# Reading an antibody interface on the phage PhiH1 repressor

An arginine projecting from a helix marks the site examined here on the phage PhiH1 repressor protein from Halobacteria. In the starting model, an antibody Fv surrounds it with acidic and aromatic side chains. All structures and changes in binding described here are computational predictions, not observations.

Target sequence: MRRHAEWMAHADERIVEFLADYGNHQPSQITDGLAELGPEMDYHPKYVGRRCRTLAAYGLLRNLGNGLYQVTDEGRAYLAGELDASELTRNDE

Starting Fv: VH: QVQLVQSGAEVKKPGSSVKVSCKASGGNFSNIAIHWVRQAPGQGLEWMGIIAGDSGTAYYNQRFKGRVTITADESTSTAYMELSSLRSEDTAVYYCARLSGYYVTYSGYAVWGQGTLVTVSS VL: DIVMTQTPLSLSVTPGQPASISCRSSQSLDNDDGYSQLHWYLQKPGQSPQLLIYEVSNRASGVPDRFSGSGSGTDFTLKISRVEAEDVGVYYCMQNVQNPATFGQGTKLEIK

A model of the two together, with the target as the first chain:
Amino acid sequence: MRRHAEWMAHADERIVEFLADYGNHQPSQITDGLAELGPEMDYHPKYVGRRCRTLAAYGLLRNLGNGLYQVTDEGRAYLAGELDASELTRNDE
Amino acid sequence: QVQLVQSGAEVKKPGSSVKVSCKASGGNFSNIAIHWVRQAPGQGLEWMGIIAGDSGTAYYNQRFKGRVTITADESTSTAYMELSSLRSEDTAVYYCARLSGYYVTYSGYAVWGQGTLVTVSS
Amino acid sequence: DIVMTQTPLSLSVTPGQPASISCRSSQSLDNDDGYSQLHWYLQKPGQSPQLLIYEVSNRASGVPDRFSGSGSGTDFTLKISRVEAEDVGVYYCMQNVQNPATFGQGTKLEIK
């Protein structure tokens, strides 16, 4: 069972899962991919991009610095129910 | 403090290979990406490629067309760039660089290695 | 590849006077998350490049507020409000919105 945190938005789990399943992508590609998986996941690319930055700030994703995001080991642990996301701290300074 | 420390200068003959190391300290190596950039004498900066943490995923500038191999060793927190089939035009200072912080929130290269001069001459 | 064009390529400035460097890209540098991935670096003589401005207008840690960046899409500007002796070096703009990352040709700033 995945362990959400109050800092997380509903889309965050889907984004991390998508990157784990389909490899490294830029936010617009993630957006398109999620929309193809279901109508409840029809997000705006700008929103997905901001969530990607937040997810990276908490360590579930890595910003590669080339437009792409990658799931981290912590992100995979979260998906496996092995990590409590509420215990992560933001680092964006 | 986050630091990148590179291996020392090298002199190579045309046709040989060079492997430059970049040791990261301060932070979690598995969660960063190491970029490689070179600068020929008196010239501008040229991006060569990137390795993403300990995953082994690498992306290359196609102008090097298979001559560049970028790898990483998580156990030593070290990235490597190997350039093969060296030519005199490959004489340059080679830099490694990364984005800032443990959890990267922006895309600029905030941390640079000191540079490694590679001279290719016969 | 995205081509980055800087102007001027050389700039000679009296201390205390302003300086302005332009960077133009062959494609928009706006990404889908509302940021333009355009960065400015200074390479002082004999040193590695150092980040000055990231994502158009954000000063990197330790960078004085006399440096500012602006722009959007394909046109970007770095400004120095009052040039000081330590500002000597070569300024580069860089995009990394897509591979390969590319740099401008550089603008050499000298004190006259």

Numbering runs sequentially along each chain rather than following an antibody convention. The arginine, target R53, forms salt bridges with light D33 and E55 and rests against light Y35. The heavy chain covers a target strand carrying R62 and L64. Each round mutates the incumbent, the best design so far.

## The strand and its adjoining loop

Round 1 makes heavy I32->M in CDR-H1, which is computed to be neutral. Either hydrophobic side chain only grazes target R62. Heavy Y102 gains contact with target N91 without evident benefit, and the starting design remains the incumbent.

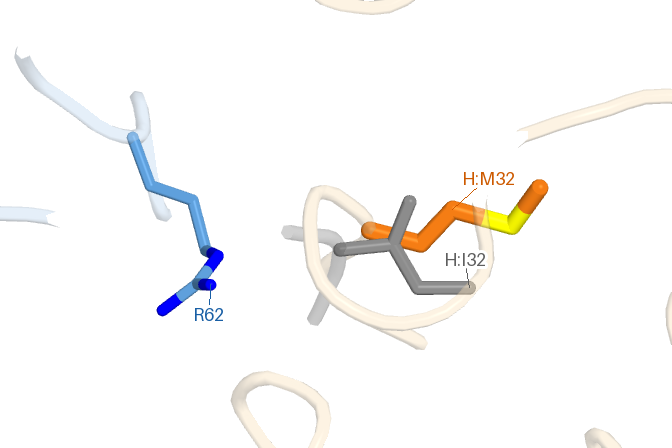
Heavy I32->M beside target R62, with the old side chain gray, the new one orange and the target blue. Throughout, dashed lines are the polar contacts of just the one model drawn; the text follows the consensus of the predictions, so the two can differ.

In round 2, light N99->Y in CDR-L3 is computed to be strongly unfavorable. The asparagine lies against target N66, whereas the mutant cannot be placed reliably on the target. An aromatic ring may be too bulky for this loop, and asparagine stays.

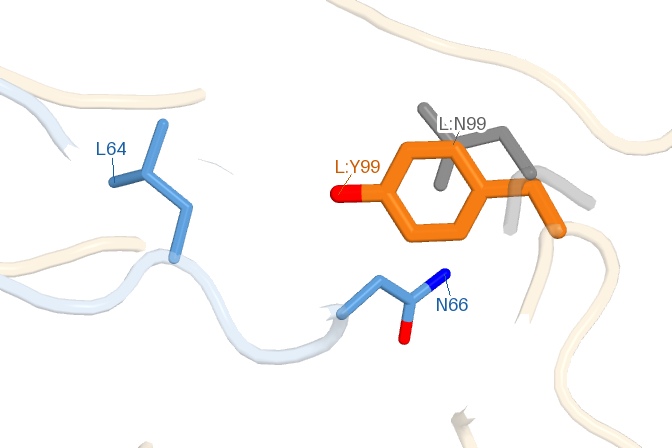
Light N99->Y with target L64 and N66.

Round 3 pairs heavy S30->A in CDR-H1 with heavy A52->H in CDR-H2, a combination computed to be highly unfavorable and discarded. Originally, heavy S30 hydrogen-bonds through its backbone to target R62, and heavy A52 brushes target R62, L64 and Q70. The mutant's placement is uncertain. Since alanine retains those backbone groups, crowding by histidine is plausible, but neither mutation is tested alone.

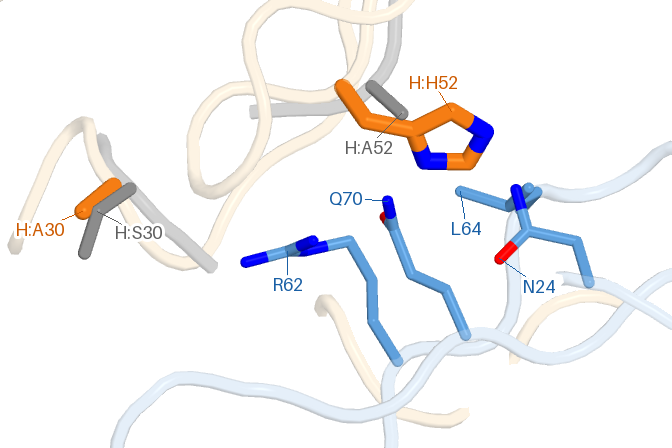
Heavy A52->H and S30->A overlaid on the earlier pose, with target N24, R62, L64 and Q70.

## The helical face and the strand beside it

Round 4 combines heavy V104->L in CDR-H3 with light E55->R in CDR-L2 and is computed to be unfavorable. The valine only skims target A56 and N63, but the glutamate pairs with target R53. Reversing that charge probably introduces repulsion, although no dependable structure shows it and the leucine may contribute. Neither is kept.

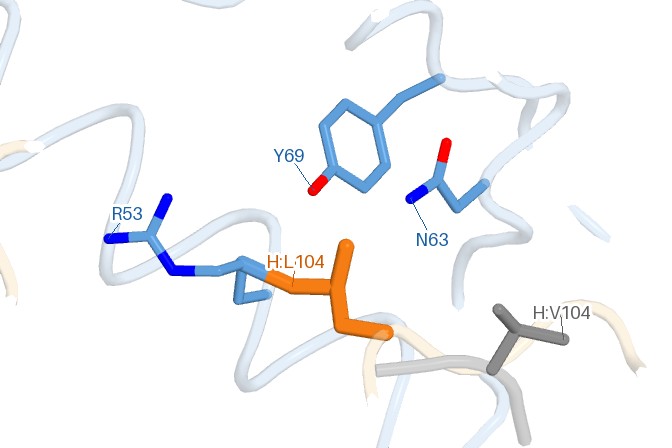
Heavy V104->L with target R53, N63 and Y69.

Light D32->S in CDR-L1, the mutation of round 5, is computed to be favorable and enters the incumbent. Aspartate hydrogen-bonds to the side chain and backbone of target S28; serine instead meets target P45 and forms a backbone-to-backbone hydrogen bond with target K46. Heavy Y109 gains a hydrogen bond to target N66, while light N96 moves from target G65 to N66. The smaller, uncharged residue may let the loops settle differently.

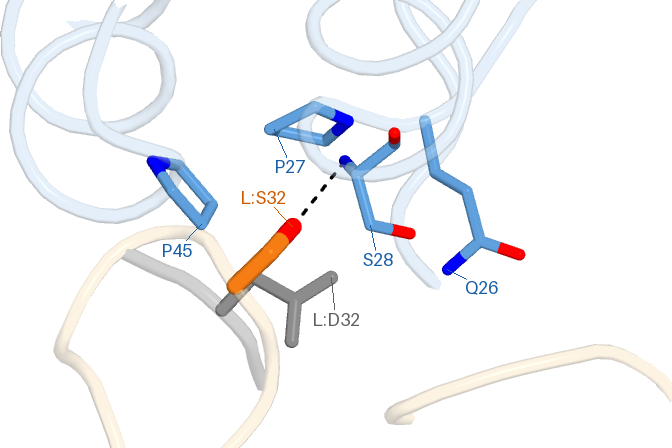
Light D32->S with target Q26, P27, S28 and P45.

Round 6 introduces heavy D54->Q in CDR-H2, computed to be strongly unfavorable. In the incumbent, this aspartate forms a salt bridge with target R62; with glutamine, no trustworthy complex emerges. A longer, neutral amide presumably cannot replace the charge pairing, and aspartate is retained.

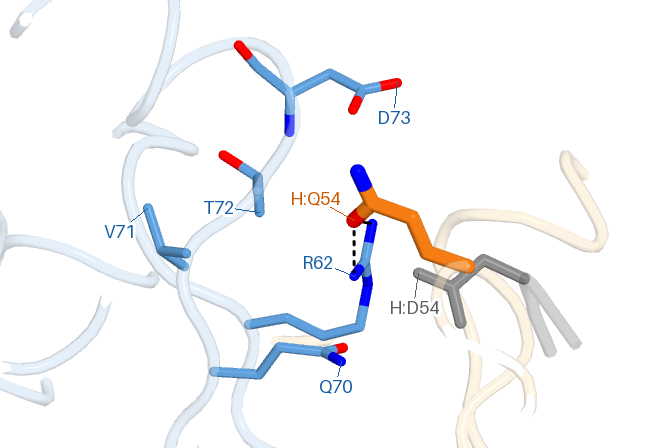
Heavy D54->Q with target R62, Q70 and D73.

In round 7, heavy S107->L in CDR-H3 is computed to be unfavorable and is dropped. Serine grazes target R53, and leucine adds only a glancing contact with target N63. Heavy D54 gains a hydrogen bond to target Q70, but light D33 leaves target P27 and light V97 loses its backbone hydrogen bond to target Q26. The added bulk may displace the light chain.

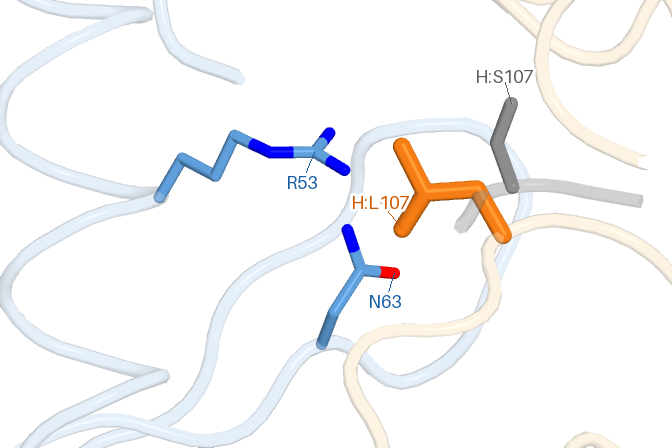
Heavy S107->L with target R53 and N63.

Round 8 tests light D33->Q in CDR-L1, which is computed to be highly unfavorable. The aspartate sits against target P27 and G49 while pairing with R53, and the mutant has no well-defined binding mode. Loss of the negative charge is the likely cause. The incumbent stands.

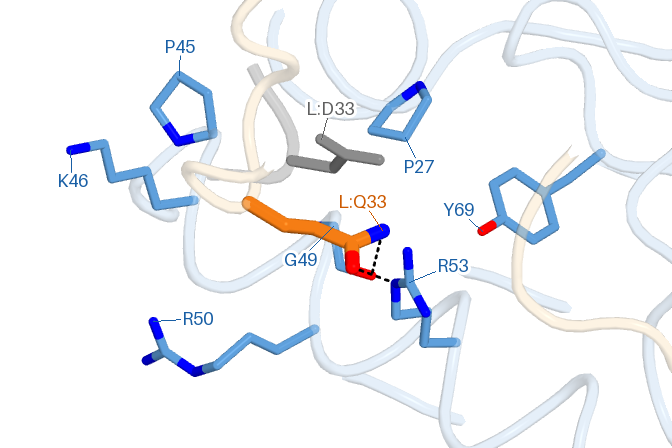
Light D33->Q with target P27, G49, R50 and R53.

## The surrounding loops and the C-terminal tail

Round 9 joins heavy Y109->H in CDR-H3 to light V97->Q in CDR-L3; the pair is computed to be strongly unfavorable and is set aside. The tyrosine hydrogen-bonds to target N66, and the valine backbone to target Q26. Histidine may lack the necessary reach, but the mutant's geometry is uncertain and the effects cannot be separated.

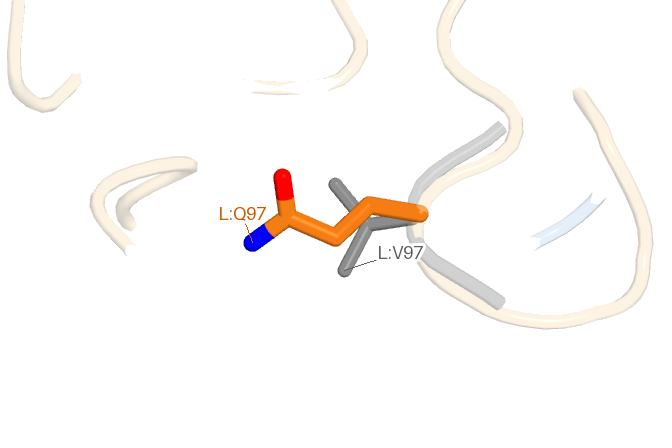
Light V97->Q overlaid on the earlier pose, with no target residue near enough to draw.

Heavy Y103->N in CDR-H3 and light Y35->Q in CDR-L1 follow in round 10, and together are computed to be highly unfavorable. The tyrosines lie against target N91 and R53, respectively. The amides yield no reliable arrangement, perhaps because they offer less packing surface, and neither is adopted.

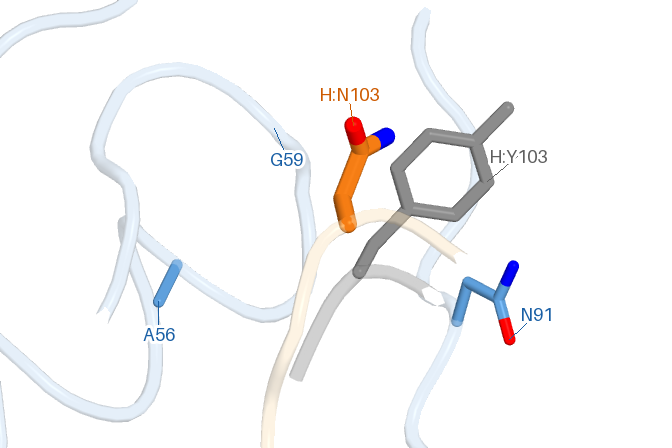
Heavy Y103->N with target A56, G59 and N91.

Round 11 makes heavy S30->R and heavy Y103->R, a pair computed to be favorable and carried forward. Heavy R30 preserves the backbone hydrogen bond to target R62 and adds a salt bridge to target D73. Heavy R103 keeps contact with target N91, reaches G59 and hydrogen-bonds to the backbone of target T89. Elsewhere, heavy A52 meets target L64, and heavy D54 bonds to target Q70. Arginine's length and charge appear to suit these edges, though either mutation could account for the gain.

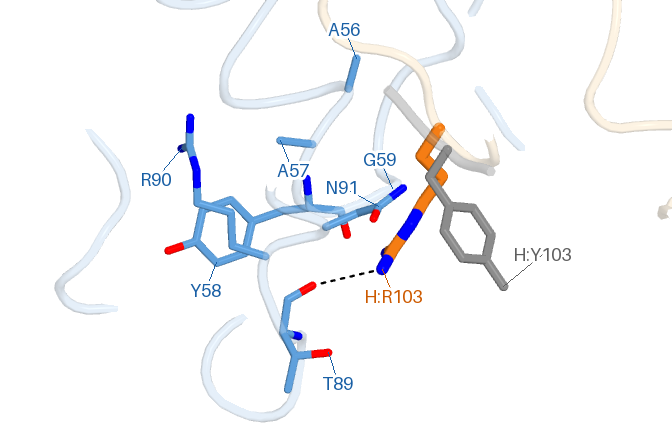
Heavy Y103->R with target A57, G59, T89 and N91.

In round 12, the reversion light S32->D is computed to be unfavorable, so serine stays. Serine by now only brushes target P27, S28 and P45, while aspartate restores packing and a hydrogen bond with S28. These contacts do not explain the result, but it agrees with round 5; partly burying a charge may cost more than the bond returns.

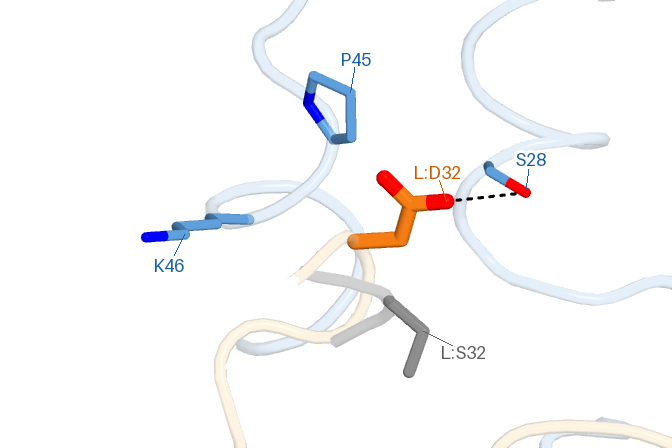
Light S32->D with target S28, P45 and K46.

Round 13 couples heavy Y102->H in CDR-H3 with light A101->Q in CDR-L3 and is computed to be strongly unfavorable. The tyrosine has no persistent target contact in this incumbent, and the alanine just reaches target N66, yet the mutant cannot be positioned with confidence. Direct contacts offer no explanation, and both mutations are discarded.

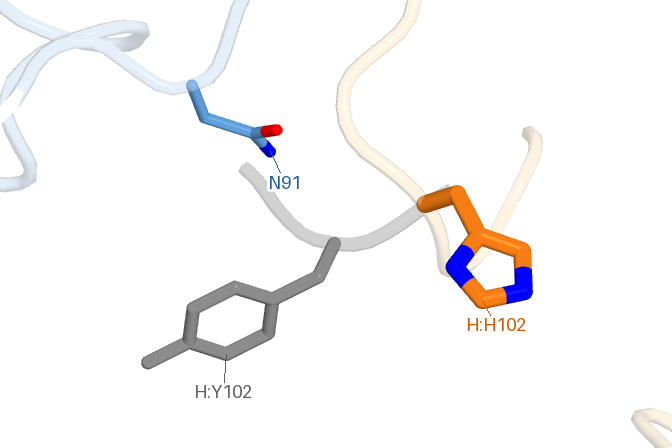
Heavy Y102->H overlaid on the earlier pose, near target N91.

Light V97->L and Q98->G, neighbors in CDR-L3, make up round 14 and are computed to be favorable, giving a new incumbent. Valine at this stage only skims target Q26, N66 and G67; leucine recovers the backbone hydrogen bond to Q26. Glycine, like the glutamine before it, grazes target Q26 and N66. Hydrogen bonds also appear from the heavy V104 backbone to target N63 and from light N96 to target N66, while heavy S107 meets target G65. Together the mutations may help the loops reseat.

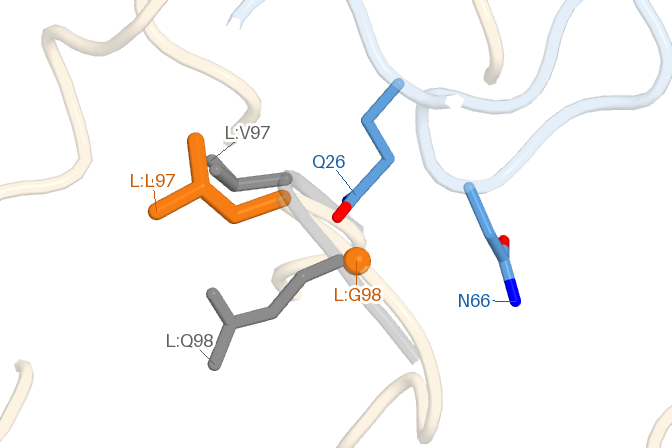
Light V97->L and Q98->G with target Q26 and N66.

Round 15 brings heavy T57->L in CDR-H2 and light D33->Y, jointly computed to be highly unfavorable and rejected. The threonine makes no lasting contact, whereas the aspartate touches target G49 and pairs with R53. No dependable complex results. Round 8 suggests the lost charge matters, although the leucine cannot be excluded.

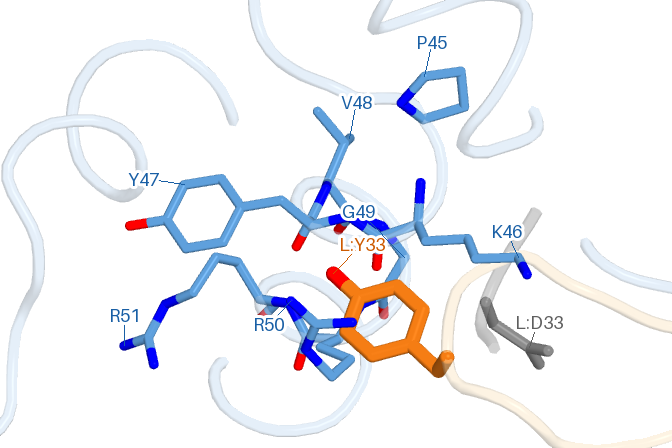
Light D33->Y overlaid on the earlier pose, with target K46, G49 and R50.

## The interface as a whole

The best design is the incumbent from round 14, carrying heavy S30->R and Y103->R with light D32->S, V97->L and Q98->G. Relative to the start, this set is computed to be strongly favorable, and its interface is confidently predicted.

Final Fv: VH: QVQLVQSGAEVKKPGSSVKVSCKASGGNFRNIAIHWVRQAPGQGLEWMGIIAGDSGTAYYNQRFKGRVTITADESTSTAYMELSSLRSEDTAVYYCARLSGYRVTYSGYAVWGQGTLVTVSS VL: DIVMTQTPLSLSVTPGQPASISCRSSQSLDNSDGYSQLHWYLQKPGQSPQLLIYEVSNRASGVPDRFSGSGSGTDFTLKISRVEAEDVGVYYCMQNLGNPATFGQGTKLEIK

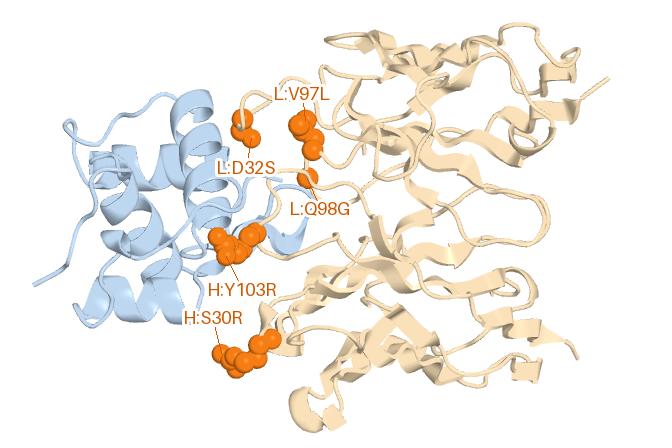
The final complex, with the target pale blue, the binder pale orange and side chains differing from the start as orange spheres.

The predictions favor charge complementarity: acids at light 33 and 55 beside tyrosine at light 35 for target R53, and aspartate at heavy 54 for target R62. Heavy A33, I50, A52 and L99 supply nonpolar packing around target L64, while heavy Y109 and light N96 and N99 offer hydrogen bonds to target N66. Serine is preferred to aspartate at light 32. Arginines at heavy 30 and 103 are favored as a pair, as are leucine and glycine at light 97 and 98. The predictions argue against removing the acids that face the target's arginines, and against adding bulk at light 99 or heavy 107.